The target was a DUF4352 domain-containing protein from Jiangellaceae, represented by this sequence: MSAPGWWRRNRWGLVALPVAAAAALAASSYRVEDYWWLEKPRDLADGSRGEWVEFSASQYDRTGDVPFTVRVRLDEVRTASAPFGSEDPLELPDGVQAVAVDLTLAAAPDVPLAGCSLVLRDADGTEYEYQSSSPSISQATSPCVPPDARGPELDLFEGLDPDTGPRRPDEWAVSPVVLLPEGVEVTQVLLSWGPPDGLLISAG

The starting design was a helical minibinder of 82 residues: NEEKVEKVEEILDIVLEYIKNLGVGRYYDELVEYMYVILYDVEENGKLSEDEYKELYRLLRANGFNEYESKKILERIKKALQ

A model of the two together, with the target as the first chain:
Amino acid sequence: MSAPGWWRRNRWGLVALPVAAAAALAASSYRVEDYWWLEKPRDLADGSRGEWVEFSASQYDRTGDVPFTVRVRLDEVRTASAPFGSEDPLELPDGVQAVAVDLTLAAAPDVPLAGCSLVLRDADGTEYEYQSSSPSISQATSPCVPPDARGPELDLFEGLDPDTGPRRPDEWAVSPVVLLPEGVEVTQVLLSWGPPDGLLISAG
Amino acid sequence: NEEKVEKVEEILDIVLEYIKNLGVGRYYDELVEYMYVILYDVEENGKLSEDEYKELYRLLRANGFNEYESKKILERIKKALQ
Repeated sequence: MSAPGWWRRNRWGLVALPVAAAAALAASSYRVEDYWWLEKPRDLADGSRGEWVEFSASQYDRTGDVPFTVRVRLDEVRTASAPFGSEDPLELPDGVQAVAVDLTLAAAPDVPLAGCSLVLRDADGTEYEYQSSSPSISQATSPCVPPDARGPELDLFEGLDPDTGPRRPDEWAVSPVVLLPEGVEVTQVLLSWGPPDGLLISAG
Repeated sequence: NEEKVEKVEEILDIVLEYIKNLGVGRYYDELVEYMYVILYDVEENGKLSEDEYKELYRLLRANGFNEYESKKILERIKKALQ
């Protein structure tokens, strides 16, 4: 009785109700700011804008650690006038700017790269994480692979899932957009495919 | 709703297995406790509210999943409940 599955054996009505109530109460009582912290990468490789950086790390799947290598170049951090792939101007709330991060990546076509995080840092060390533009909380998009040729995916449930769509190019560009307060100057870009490893690139 | 509970429980077991292999942090117990809430509501209603998806998202992020991974887990749960 050491795994979560044991509650299935004990889910008869009277037992299930008290457990659910206790869990809801405990979850409420644990809501302080430190409960929504993300674990940050701590083993950082360094790079500079315009420079190709070869980054090697591992991603976990159900069979263990899966090593990978990707080459990354930060081309530009710029004010975005339109969403990636659109000619229509962005409409932004007052006090908000959109920043495009122009990246070029290269990897073998069989390397799963969709599961990345992208974070911008300013001069004060404040961080602004990329969030997908999808309105659905359950619709995943990636800032690191082409949206129409994502390549294979390291699926948490199925392991390496070969993509049946168009083959990902050996080298590709992406321009994810991050919303942040006006006047913020981005000084660094952080990429990671899971802790502890990350790639920190100077924007300047 | 027993079939839906079994599907969701399997998903959640795999999530907990991943966390155990990557290293259990200080928010593990909170996630497990909320998983009881999830399973109870699936048994009772056969579905989850948007607020429950949002709370599960926050707890997954607190346990080391990035945005992409967290949304993939939620997508799998949503499909299991469809």

The site combined exposed hydrophobic side chains with accessible loop backbone. Binder helix 4 lay along the target loop from Ser132 to Ser142 and reached the acidic Glu153 and Glu158. Helices 1 and 4 shared the target's Leu156 and Phe157, helix 1 also met its Tyr60, and helix 2 rested against its Trp6 and Trp7. All structures and effects on binding described here were computed, not measured. Each mutant of the binder was compared with the baseline, the best design up to that point.

E30D shortened a helix 2 glutamate that had no stable contact with the target. The mutation was expected to leave the strength of the complex essentially unchanged, and was not kept. Asp30 found no partner either, and the loss of a contact between binder Arg26 and target Trp37 carried no evident cost.

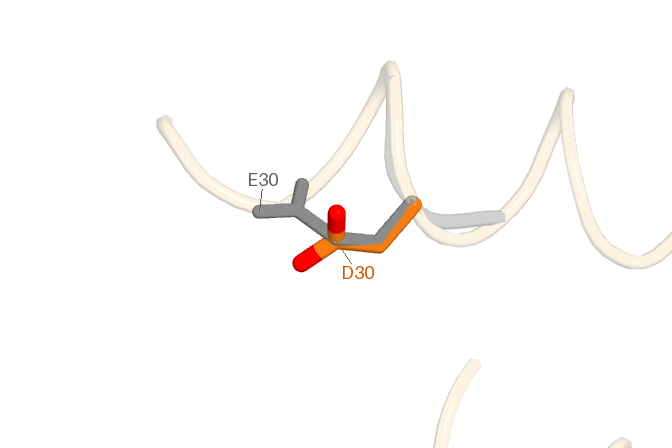
E30D, with the old binder overlaid on the new pose, the old side chain gray and the new one orange; target residues, blue in other close-ups, are too distant to appear. These views use one predicted model apiece and draw its polar contacts as dashes; the text goes by what most predictions agree on, which may be fewer bonds.

L22I/E55Q altered a helix 1 leucine lying against target Tyr60 and a helix 3 glutamate with no lasting contact. The predicted outcome was no appreciable change in affinity, so the baseline stood. Ile22 still met Tyr60 and Gln55 only grazed target Leu25. New contacts elsewhere, including a salt bridge from binder Glu2 to target Arg8, brought no net advantage.

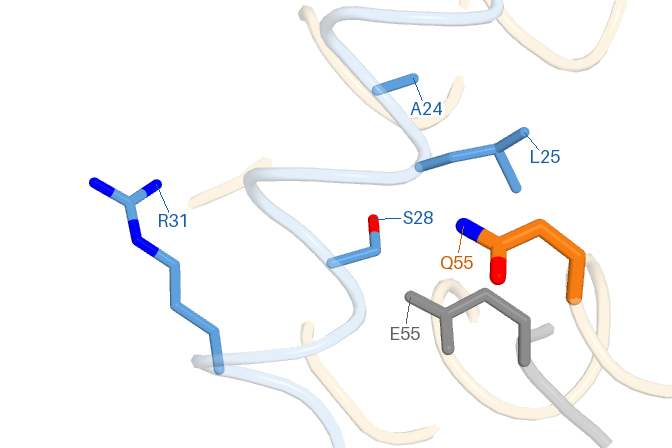
E55Q with target Ala24, Leu25, Ser28 and Arg31.

V5I/E17R changed two helix 1 residues: Val5, which had no steady partner, and Glu17, which brushed target Arg62. For this binder, the pair was predicted to hinder binding and was discarded. Ile5 scarcely reached target Arg8, Arg17 held no contact, and binder Ile14 lost its packing against Arg62. Repulsion between Arg17 and Arg62 may have contributed, but neither mutation was tried alone.

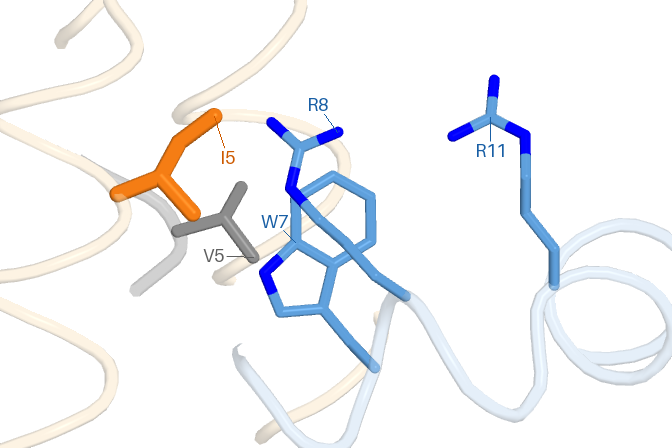
V5I with target Trp7, Arg8 and Arg11.

K71R replaced a helix 4 lysine that hydrogen-bonded to target Ser132 and lay against Ile137, Gln139 and Ala140. It appeared beneficial to binding in the model and entered the baseline. Arg71 touched all four residues and donated hydrogen bonds to the backbone of target Ser136 and Gln139. The pose shifted, bringing binder Glu50 and Lys54 to Ile137. The broad guanidinium group, with donors pointing in several directions, probably fitted this loop better than a single ammonium group.

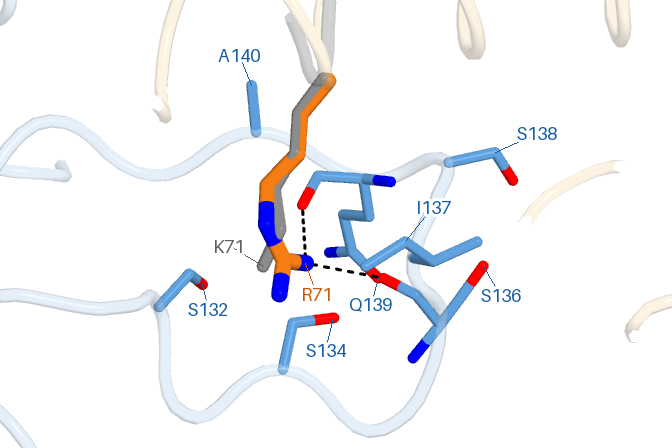
K71R with target Ser132, Ser136, Ile137, Gln139 and Ala140.

In N21H/E75Q, the original helix 1 asparagine had hydrogen-bonded to target Tyr60, while the helix 4 glutamate had touched target Gln139 and bonded to the backbone of Ala140. Once both mutations were made, the modelled interaction was strengthened, and both were carried forward. His21 lay against Tyr60 without the hydrogen bond, Gln75 only skimmed target Ser138 and Gln139, and binder Glu67 gained a hydrogen bond to target Ser132. The sparser contacts at the mutated positions did not explain the gain, which could not be assigned to either alone.

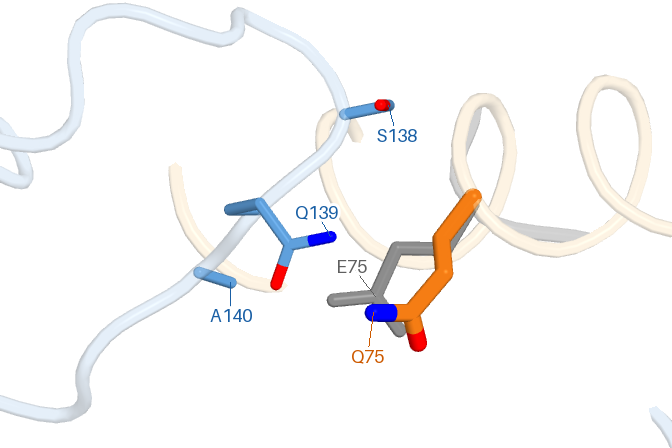
E75Q with target Ser138, Gln139 and Ala140.

Y27V/A62N replaced a loop tyrosine resting on target Tyr35 and a helix 3 alanine just within reach of target Tyr35 and Trp36. The pair was expected to weaken the complex greatly and was rejected. Neither new residue held a contact, and the binder adopted a different pose. Loss of aromatic packing, a larger polar group in the alanine's place, or both could have been responsible.

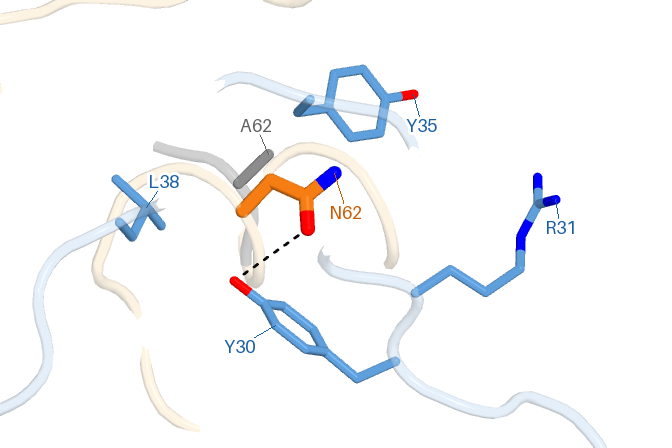
A62N with target Tyr30, Arg31, Tyr35 and Leu38.

L22V shortened a leucine that by then made only glancing contact with target Glu39 and Tyr60. Predicted affinity stayed about the same, and leucine was retained. Val22 had no steady partner, suggesting that those marginal contacts had contributed little.

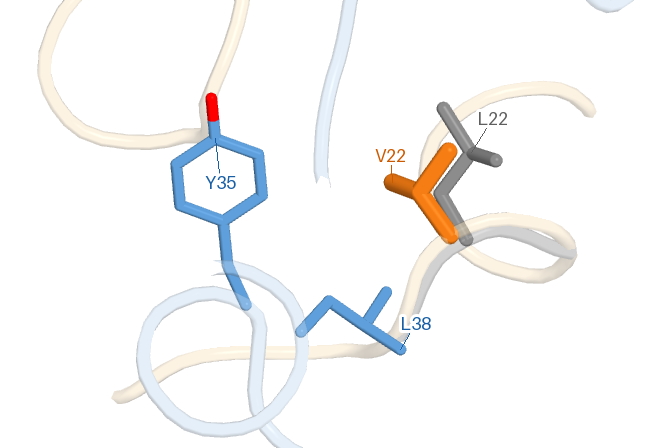
L22V with target Tyr35 and Leu38, the old binder overlaid on the new pose.

R71K restored lysine where arginine was bonding to the backbone of target Ser132, Ser136 and Gln139. The reversal was computed to hinder binding, so Arg71 stayed. Lys71 still formed hydrogen bonds to those residues and to target Ser134, but no longer packed against Ser132 or Gln139. Arginine's advantage, seen in both directions, thus seemed to lie in shape and packing more than in hydrogen bonding alone.

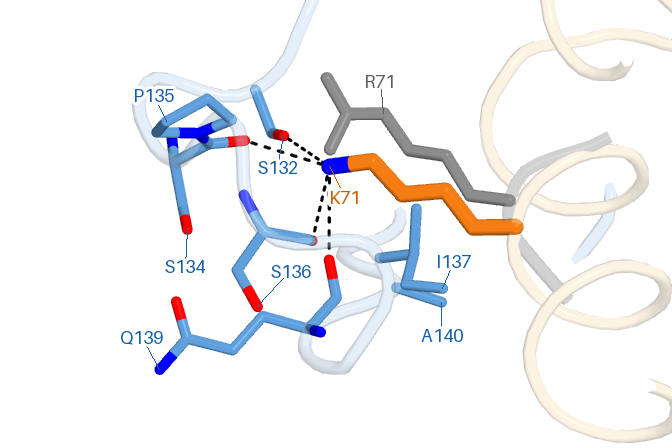
R71K with target Ser132, Ser134, Ser136, Ile137 and Gln139.

Y68M/I73V changed two helix 4 residues. Tyr68 had lain against target Ala114, Gly115 and Ala140 to Ser142 while hydrogen-bonding to Glu153, and Ile73 had touched target Leu156 and Phe157. The mutant appeared detrimental to predicted binding and was dropped. In a shifted pose, Met68 kept only Ala114 and Ser142, and Val73 only Phe157. Reduced packing and the missing phenolic hydroxyl were plausible causes, though their shares could not be separated.

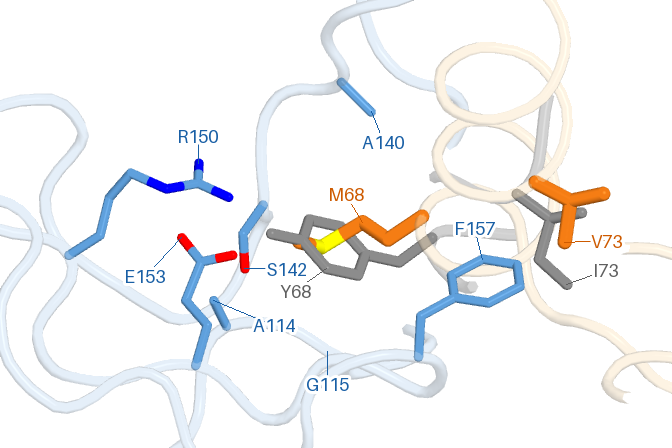
Y68M/I73V with target Ala114, Gly115, Ser142, Glu153 and Phe157.

I11M exchanged a helix 1 isoleucine in contact with target Phe157. With this mutation, the computed interaction was strengthened, and the mutant became the baseline. Met11 still met Phe157, while binder Val15 gained contact with that ring, Ile14 reached target Leu156, and Arg76 formed a salt bridge with target Asp155. The flexible, unbranched methionine may have let its neighbors settle around this hydrophobic patch.

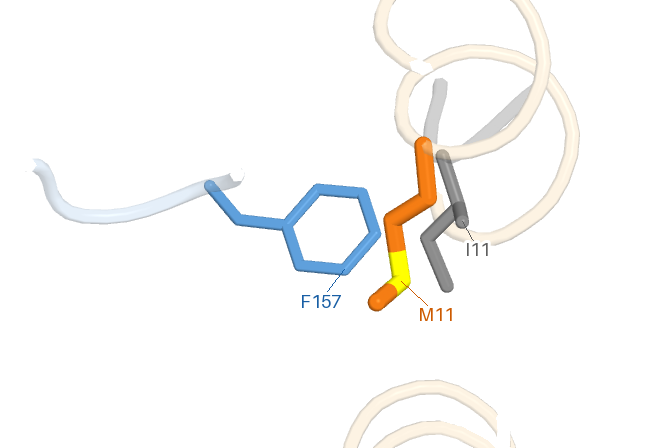
I11M with target Phe157.

V15I enlarged the valine one helical turn away, which also touched target Phe157. It was expected to leave the complex about as stable as before and was not adopted. Ile15 met the same ring, while binder Glu9 lost its contacts with target Gly5, Trp6 and Trp7. The added bulk apparently offered no net benefit.

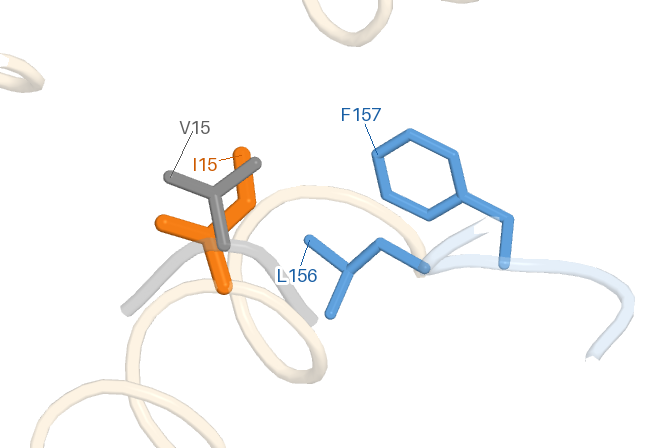
V15I with target Leu156 and Phe157.

F65I/R76K replaced a loop phenylalanine lying on target Leu156 and a helix 4 arginine that touched target Phe157 and paired with Asp155 and Glu158. The predicted outcome was a gain of affinity, and both mutations joined the baseline. Lys76 preserved the arginine's contacts, Ile65 had no stable target partner, and binder Leu22 gained contact with target Pro195. The contacts gave no clear explanation, and neither mutation could be credited separately.

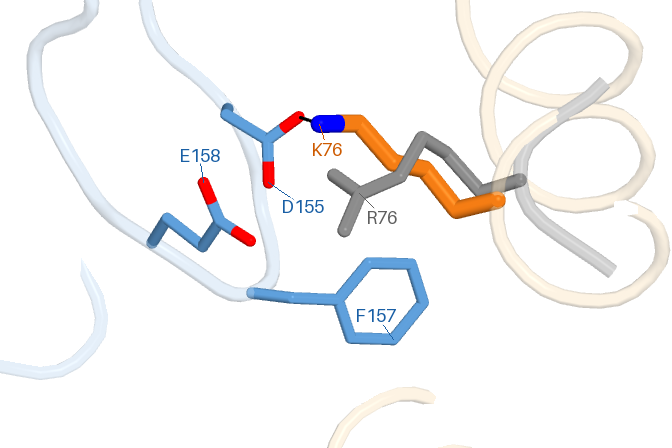
R76K with target Asp155, Phe157 and Glu158.

E43Q neutralized a helix 2 glutamate that leaned on target Trp7 and formed a salt bridge with Arg8. The mutation was modelled as binding-neutral, and the baseline was kept. Gln43 held neither contact, so the salt bridge was probably worth little, as is common for ion pairs competing with water.

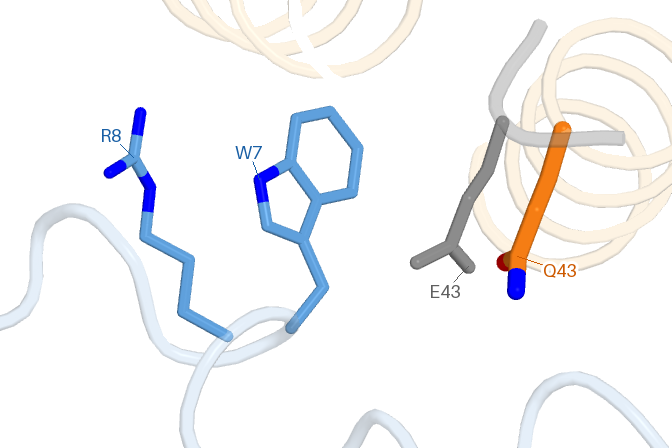
E43Q with target Trp7 and Arg8.

I73F placed an aromatic ring where isoleucine had met target Leu156 and Phe157. It appeared detrimental to binding in the prediction and was set aside. Phe73 touched the same residues, so the contacts did not account for the loss; the larger, rigid ring may have fitted the space less well.

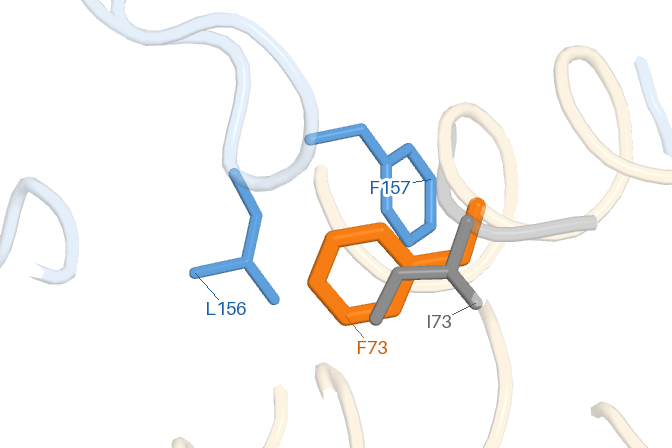
I73F with target Leu156 and Phe157.

Y40D/Y53F changed a helix 2 tyrosine packed against target Trp7 and a helix 3 tyrosine at the fringe of target Ile137. After both mutations, the predicted interaction remained about as strong as in the baseline, which was retained. Asp40 only brushed Trp7, and Phe53 stayed marginal to Ile137, suggesting that neither the ring at 40 nor the hydroxyl at 53 was essential.

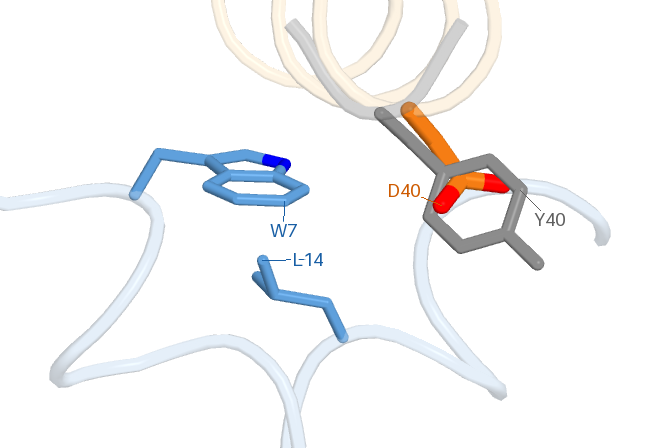
Y40D with target Trp7 and Leu14.

The best design overall was I11M/N21H/F65I/K71R/E75Q/R76K, which had a confidently modelled interface and was predicted to bind far better than the starting design: NEEKVEKVEEMLDIVLEYIKHLGVGRYYDELVEYMYVILYDVEENGKLSEDEYKELYRLLRANGINEYESRKILQKIKKALQ

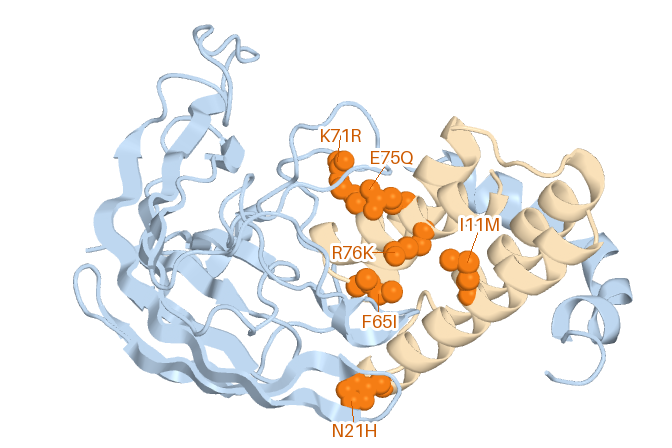
The final complex, with the target pale blue, the binder pale orange and the side chains that differ from the start as orange spheres.

For this target, the predictions favored a binder anchored by helix 4. Position 71 was better served by arginine than lysine against the target backbone from Ser132 to Gln139. Binder Tyr68 supplied broad packing and a hydrogen bond to target Glu153, and a cation at 76 complemented target Asp155 and Glu158. Around target Leu156 and Phe157, the favored binder side chains were nonpolar and nonaromatic: Met11, Ile14, valine or isoleucine at 15, and Ile73. His21 with Gln75, and Ile65 with Lys76, were supported only as pairs.

The predictions disfavored phenylalanine at 73 and the combinations Y68M/I73V, V5I/E17R and especially Y27V/A62N. They were largely indifferent to the mutations tried at binder positions 22, 30, 40, 43, 53 and 55, even when a peripheral salt bridge was lost. The clearest predicted gains from single mutations came at the target's serine-rich loop and at Phe157.